Sequence variants of a minibinder against an Immunity protein 52 domain-containing protein

The starting design is a 66-residue minibinder that pairs its third strand with a target strand and rests its helix on a neighbouring hydrophobic patch. The target is an Immunity protein 52 domain-containing protein from Herbaspirillum, possibly one domain of it. All structures and binding effects described here are computed, not measured.

Target sequence: MRHLLFSTESPTNSTFSLEWSKVPALAEKKSVVRLIESLLPIWPAPFVSVSEARYEAIHKVFDDRPGVGWMLYLPRTINTQQVPEAQELIAVHDKDGGQQGTIIVSIRDEPFSVDNEEHIKVAASIEMRLVEHDLLPRYSDL

Starting binder: MAEPEFTPTDDPDAAEVVMVRKFTAAMRAAMLEELRRVAREAGDTDPANLQYTIDDDGELRVRFVP

A model of the two together, with the target as the first chain:
Amino acid sequence: MRHLLFSTESPTNSTFSLEWSKVPALAEKKSVVRLIESLLPIWPAPFVSVSEARYEAIHKVFDDRPGVGWMLYLPRTINTQQVPEAQELIAVHDKDGGQQGTIIVSIRDEPFSVDNEEHIKVAASIEMRLVEHDLLPRYSDL
Amino acid sequence: MAEPEFTPTDDPDAAEVVMVRKFTAAMRAAMLEELRRVAREAGDTDPANLQYTIDDDGELRVRFVP
């Protein structure tokens, strides 16, 4: 089961979560990216994660921050020198053409699987790199 | 569809939180409409395949199943 989470875990914040299973349109990276891009104008969230519940529960590196999983959107400009382990970085632009944020993609060529140890290693390495550059927020700071 | 929300305060930072962090009925409707569009593109036209709840904290939870 895959899920998309627009949220902070602050008690003053609302959340949006979308869960899906066996939806062919959402098996493809580009379709998930388009979904994120279409939802951000409606809710300019402080992060958007695309992951599996097990990755967030037992594999992410920092319990008090969002994990990358398959994808993590952050409202920051992020480049490959900052996060060389990311297999893809996708700029998200606002209506004026300025960069609103970045979608960090852990695994480019197939869907992320929590049952694939290499996928977990890539996602974890990205999370550590983001913290090194002070790019991965704590839930408490959102 | 107004669900429970935090009450806004006089604090400008709290007002910004209300605009960004509260899920208004209009924002929920727009999110659901966009998800229905994705469902139609996936070839799934059954309305029961998009299920949602709004809890006491105003959280929108959507389950998208074929």

Binder Leu60, Val62 and Phe64 form backbone hydrogen bonds with target Thr15, Ser17 and Glu19, while binder Phe23 and Met31 cover target Phe16 and Trp43. Each round mutates the best binder so far, called the baseline.

1. The first round combines p.Phe23Ile, p.Val38Leu and p.Val62Leu, at sites touching target Trp43, Leu35 and Leu18, respectively. Against the baseline, predicted binding is weaker. No reliable pose emerges to explain why.

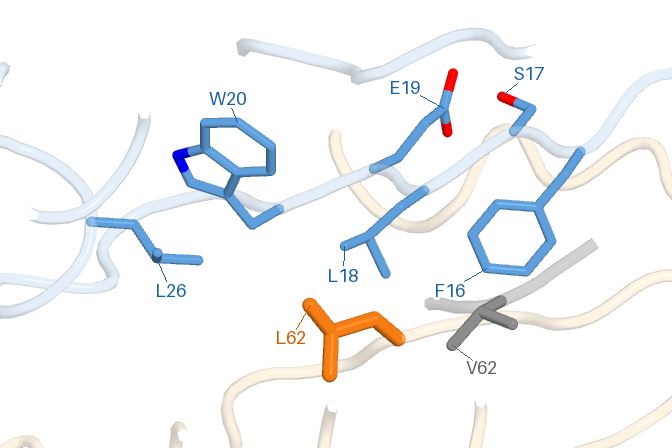
Mutation p.Val62Leu near target Phe16 and Leu18, with the old side chain gray, the new one orange and target residues blue. In every panel, a dashed line is a polar contact in that particular model; only those that persist from model to model count as bonds in the text.

2. This round evaluates p.Phe23Gln, p.Glu34Ser and p.Phe64Tyr, replacing residues that meet target Phe16, Ser38 and Trp20, respectively. The variant is predicted to bind more weakly than the baseline. Its placement is uncertain, though losing the binder's Phe23 ring, as in round 1, may contribute.

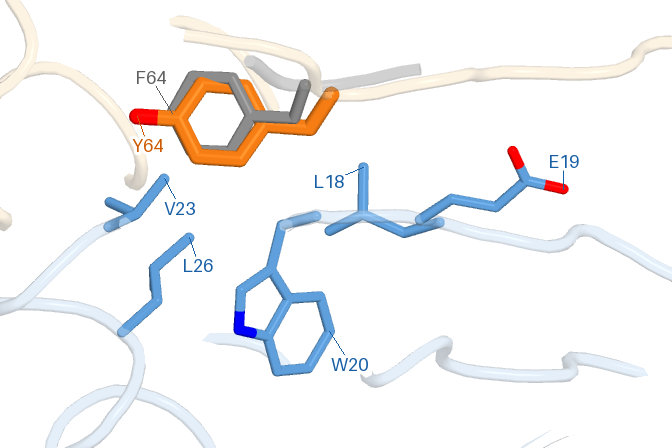
Mutation p.Phe64Tyr beside target Leu18, Trp20 and Leu26.

3. Binder Ala15 has no steady partner, while Arg21 touches target Asn13 and binder Glu59 hydrogen-bonds to target Thr15. Given p.Ala15Gln, p.Arg21Gly and p.Glu59Asn, the complex is expected to be far more stable, and all three are carried forward. The pose shifts: binder Gln15 and Gly21 pair with the backbone of target Trp20 and Ser14, and binder Asn59 bonds to the target Thr15 backbone. Pairing along the first strand probably helps, although no mutation is isolated.

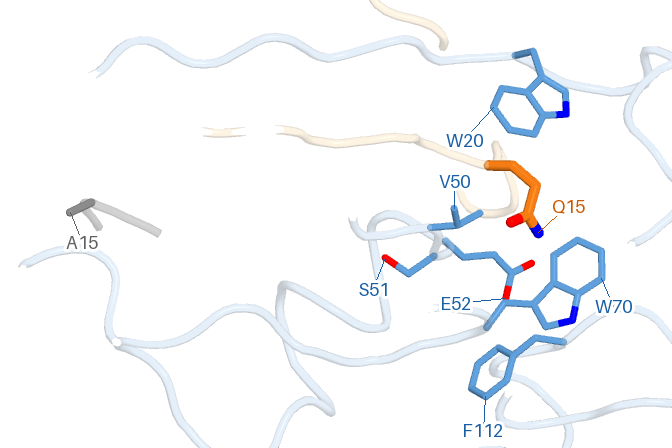
Mutation p.Ala15Gln near target Trp20 and Glu52, with the old binder laid onto the new pose.

4. Mutations p.Phe23Leu and p.Asp44Glu alter a ring lying on target Ser14, Thr15, Phe16 and Trp43, and an aspartate touching target Pro24 and Ala25. They weaken modelled binding. Binder Leu23 keeps only target Trp43, and binder Glu44 has no lasting partner, so reduced packing is a plausible cause.

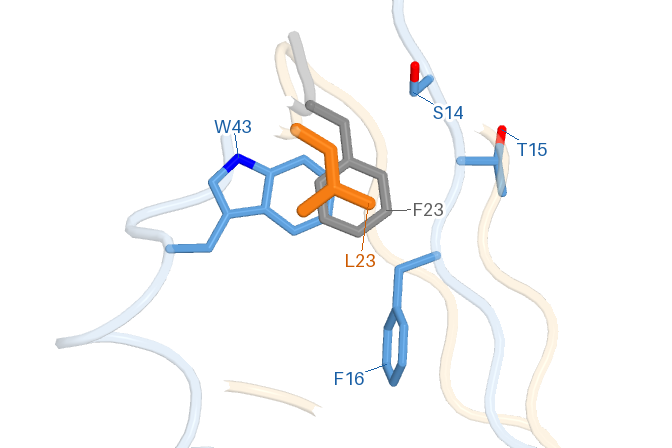
Mutation p.Phe23Leu against target Phe16 and Trp43.

5. Next come p.Val20Gln, p.Ala30Ile and p.Leu60Asn, at sites that respectively contact target Phe47, graze Ile42 and cover Phe16. Relative to the baseline, computed binding is weaker. All three replacements contact those partners, suggesting that the cost lies in burying polar amides where hydrocarbon had been.

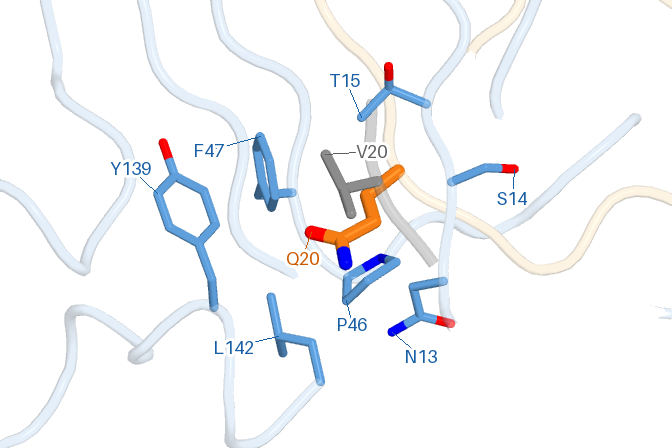
Mutation p.Val20Gln among target Asn13, Phe47 and Leu142.

6. The pair evaluated here is p.Gly58Ser, at a site skimming target Ser14 and Thr15, and p.Val62Ile, at one resting on target Leu18. This binder is predicted to bind far more weakly. Its Ile62 adds target Phe16 and its Ser58 stays peripheral, so the contacts leave the drop unexplained.

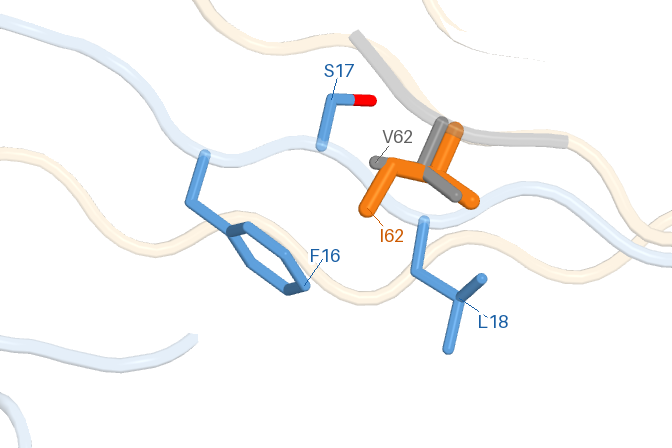
Mutation p.Val62Ile beside target Phe16 and Leu18.

7. Binder Phe6 grazes target Glu19, and the binder's Lys22 backbone bonds to target Trp43. With p.Phe6Tyr and p.Lys22Ile, the complex is expected to be more stable, and both enter the baseline. Binder Tyr6 hydrogen-bonds to target Glu19, while binder Ile22 keeps the backbone bond and adds nonpolar packing against target Pro11. Either change could be responsible.

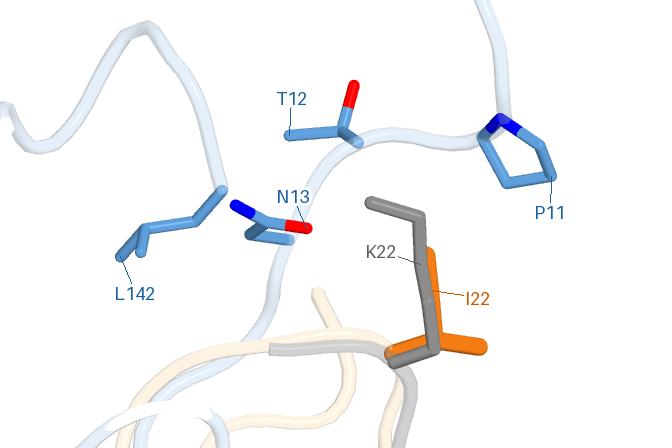
Mutation p.Lys22Ile near target Pro11 and Asn13.

8. Mutations p.Met19Val and p.Thr45Tyr replace a methionine lodged among target Phe16, Leu39, Trp43, Ala45 and Val48, and a threonine brushing target Val23. They greatly weaken predicted binding. Binder Tyr45 now lies against target Val23, but binder Val19 misses target Leu39 and Ala45, probably underfilling the hydrophobic pocket.

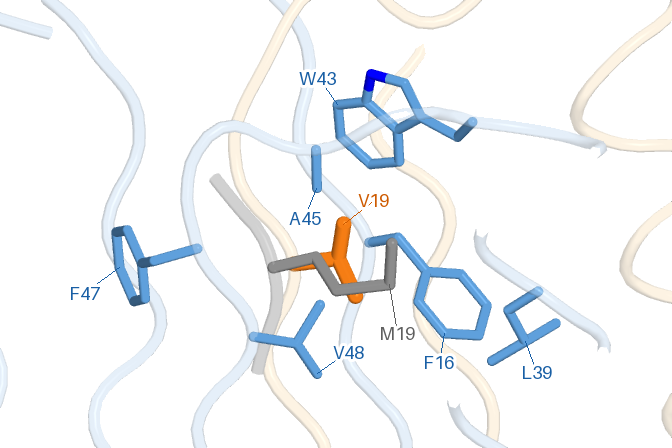
Mutation p.Met19Val among target Phe16, Leu39 and Trp43.

9. Binder Gly21 pairs with target Ser14, and binder Leu60 covers target Phe16. Against the baseline, p.Gly21Ser with p.Leu60Met is computed to be far weaker. Binder Met60 preserves leucine's contacts, whereas Ser21 disengages, hinting that position 21 needs glycine's small size or backbone freedom.

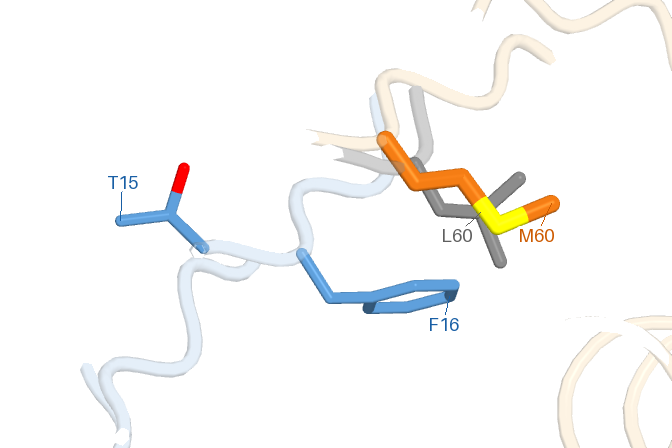
Mutation p.Leu60Met beside target Thr15 and Phe16.

10. This round evaluates p.Glu16Tyr and p.Val17Asn, at sites paired with target Ser51 and Leu18; the valine also touches target Trp20. The variant is predicted to bind far more weakly. Both pairings survive, and binder Tyr16 spreads onto target Glu52, Ala53 and Glu56. Polar asparagine may suit the tryptophan surface less well than valine.

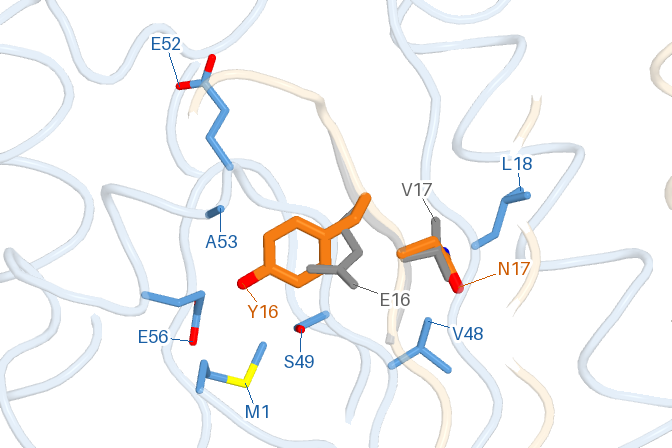
Mutations p.Glu16Tyr and p.Val17Asn near target Leu18, Glu52 and Ala53.

11. Binder Pro12 contacts target Arg54, and binder Val20 sits among target Asn13, Thr15, Phe47 and Leu142. Assuming p.Pro12Gly and p.Val20Ile, the modelled complex is about as stable as before, and neither is retained. Binder Gly12 releases the arginine, while binder Ile20 exchanges target Asn13 for Tyr139. The site appears to accommodate a larger hydrophobic residue.

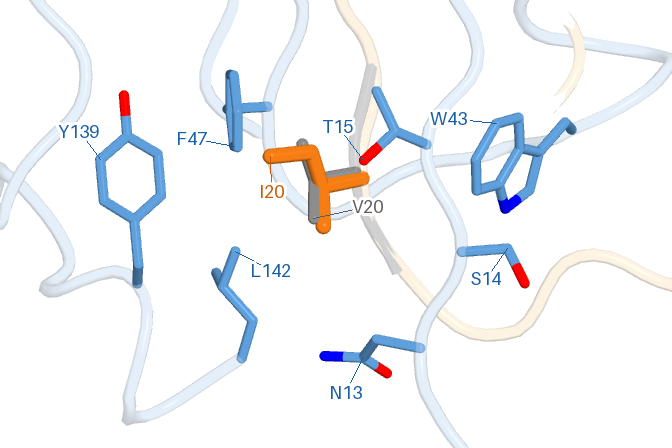
Mutation p.Val20Ile among target Phe47, Tyr139 and Leu142.

12. Mutations p.Gln15Arg, p.Glu16Tyr and p.Val18Leu affect residues paired with target Trp20, Ser51 and Ser49. They leave predicted binding about level, so the baseline stands. Pairing persists, binder Arg15 forms a salt bridge with target Glu52, and binder Leu18 reaches target Phe47. Tolerance of the tyrosine here points to p.Val17Asn as the likelier liability in round 10.

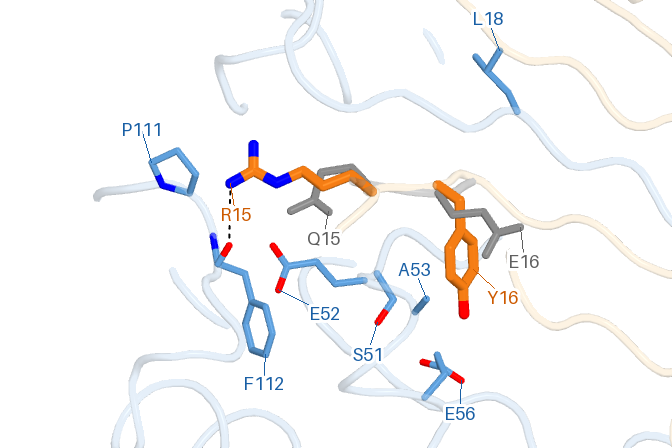
Mutations p.Glu16Tyr and p.Gln15Arg near target Ser51, Glu52 and Phe112.

13. Here p.Met19Gly, p.Ile22Asn and p.Arg37Ile replace the pocket methionine, the isoleucine on target Pro11 and an arginine grazing target Ser38. Compared with the baseline, computed binding is far weaker. Binder Gly19 and Asn22 retain only backbone bonds, and Ile37 has no steady partner. Emptying the pocket probably accounts for much of the loss.

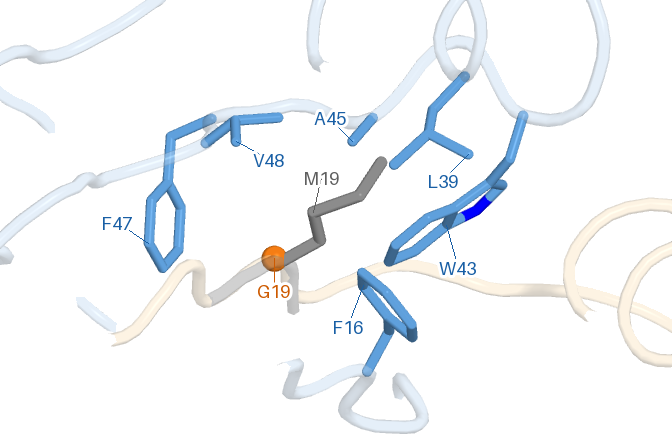
Mutation p.Met19Gly among target Phe16, Trp43 and Val48.

14. Evaluated next are p.Val17Gln, p.Met19Leu and p.Arg61His; the first two sites pair with target Leu18 and Phe16, and the third skims target Ser17. This binder is predicted to bind far more weakly. Its His61 bonds to that serine, but its Gln17 and Leu19 lose steady contact, suggesting that the first strand no longer seats.

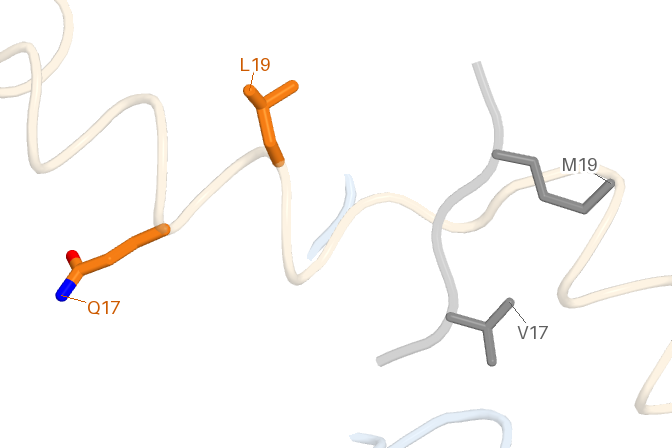
Mutations p.Met19Leu and p.Val17Gln, with the old binder laid onto the new pose and no target residue near enough to draw.

15. Binder Gln15 and Ile22 rest on target Trp20 and Pro11. If the binder acquires p.Gln15Tyr and p.Ile22Asn, the complex is expected to be far less stable. The tyrosine adds target Glu52, Trp70 and Phe112, whereas the asparagine loses both the packing and the bond to target Trp43, making it the likelier cause.

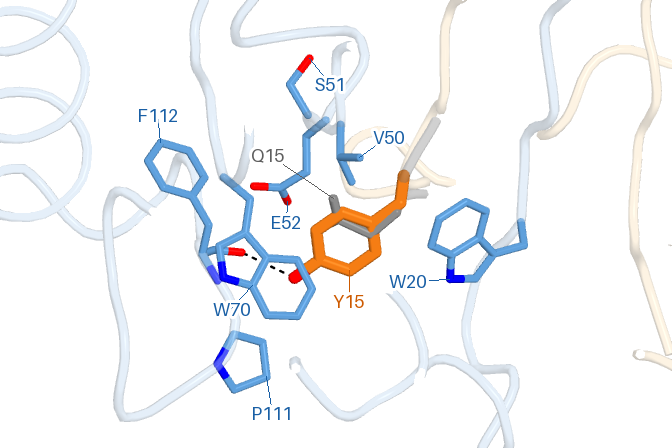
Mutation p.Gln15Tyr among target Trp20, Trp70 and Phe112.

16. Mutations p.Asp44Ser and p.Leu60Ala shorten the residue on target Pro24 and Ala25 and the one on target Phe16. They sharply weaken modelled binding. Binder Ser44 disengages, while Ala60 keeps its partners but presumably covers less of the aromatic ring; either could matter.

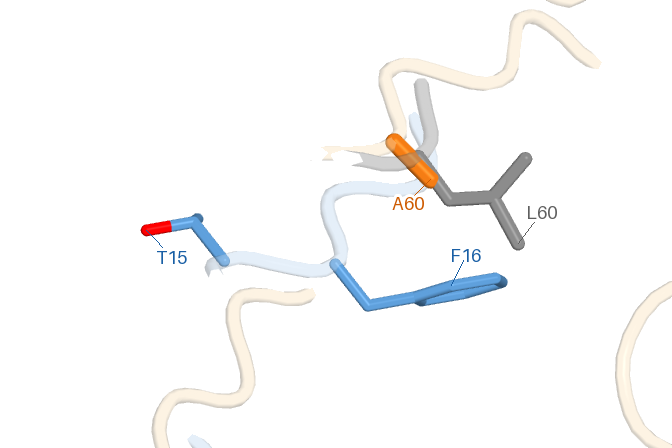
Mutation p.Leu60Ala beside target Thr15 and Phe16.

17. Binder Tyr6 hydrogen-bonds to target Glu19, and binder Asp44 to the target Ala25 backbone. Against the baseline, p.Tyr6Lys with p.Asp44Leu is predicted to be far stronger, and both are kept. Binder Lys6 has no steady partner, while Leu44 settles against target Val23. This hydrophobic contact may outweigh the lost hydrogen bonds, although the contacts scarcely explain so large a gain.

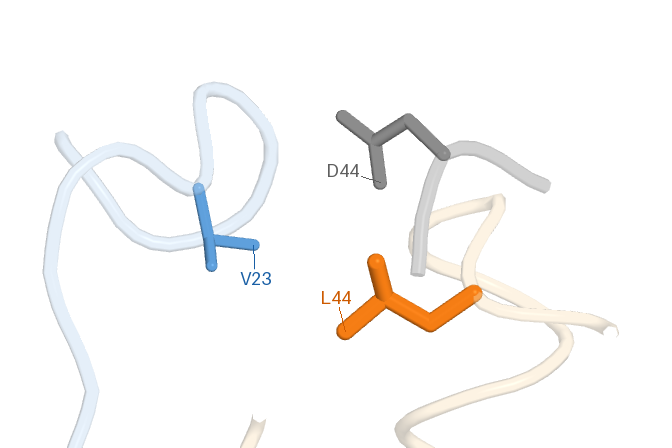
Mutation p.Asp44Leu beside target Val23, with the old binder laid onto the new pose.

18. This round evaluates p.Glu16Gln, p.Met31Gln and p.Leu60Pro, at sites that respectively pair with target Ser51, cover target Phe16, Leu39 and Ile42, and pair with target Thr15 and Ser17. The variant is predicted to bind far more weakly. No dependable pose results, but proline lacks an amide hydrogen and may disrupt strand pairing.

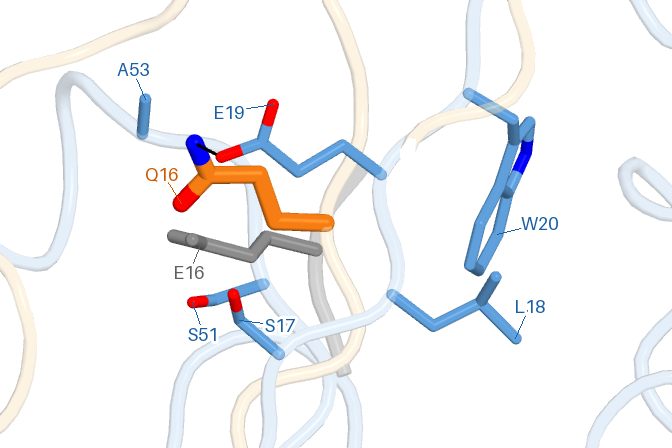
Mutation p.Glu16Gln near target Ser17, Glu19 and Ser51.

19. Binder Gln15 and Pro66 touch target Trp20 and Val23. With p.Gln15Arg and p.Pro66Ala, the complex is expected to be about as stable as before, and the baseline stands. The arginine again bridges to target Glu52, while the alanine only brushes target Lys22. The cost of desolvating the charges may offset the salt bridge.

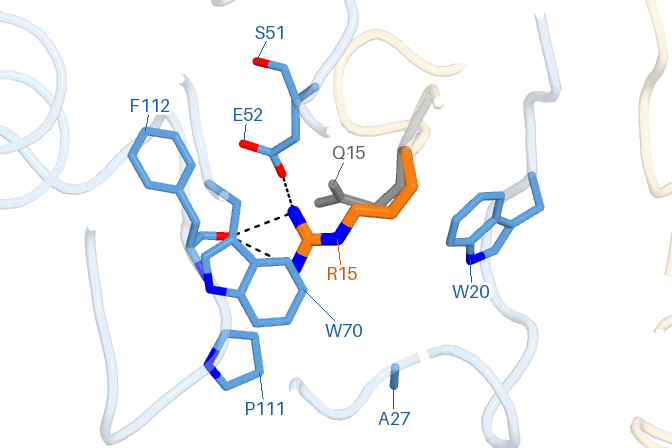
Mutation p.Gln15Arg near target Trp20, Glu52 and Trp70.

The best design is that of round 17, predicted to bind far more strongly than the start. It carries p.Phe6Lys, p.Ala15Gln, p.Arg21Gly, p.Lys22Ile, p.Asp44Leu and p.Glu59Asn.

Final binder: MAEPEKTPTDDPDAQEVVMVGIFTAAMRAAMLEELRRVAREAGLTDPANLQYTIDDDGNLRVRFVP

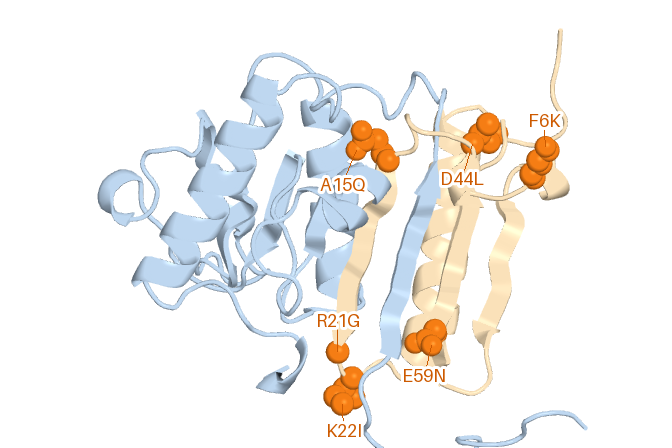
The final complex, with the target pale blue, the binder pale orange and side chains that differ from the start as orange spheres.

The predictions favor a binder whose strands, at positions 15–21 and 60–64, pair with the target backbone and are flanked by well-fitted hydrophobic side chains. Because mutations come in groups, individual preferences remain inferences. In the binder's first strand, these are valine at 17 against target Trp20, methionine at 19 in the pocket beside target Phe16 and Trp43, valine or isoleucine at 20, and glycine at 21, with glutamine or arginine accepted at 15. Elsewhere, the favored binder has Ile22, an aromatic Phe23, and nonpolar Met31, Leu44, Leu60, Val62 and Phe64. The predictions argue against shortening the pocket methionine, placing polar amides at hydrophobic sites or putting proline in a paired strand, and added contacts alone do not reliably improve computed binding.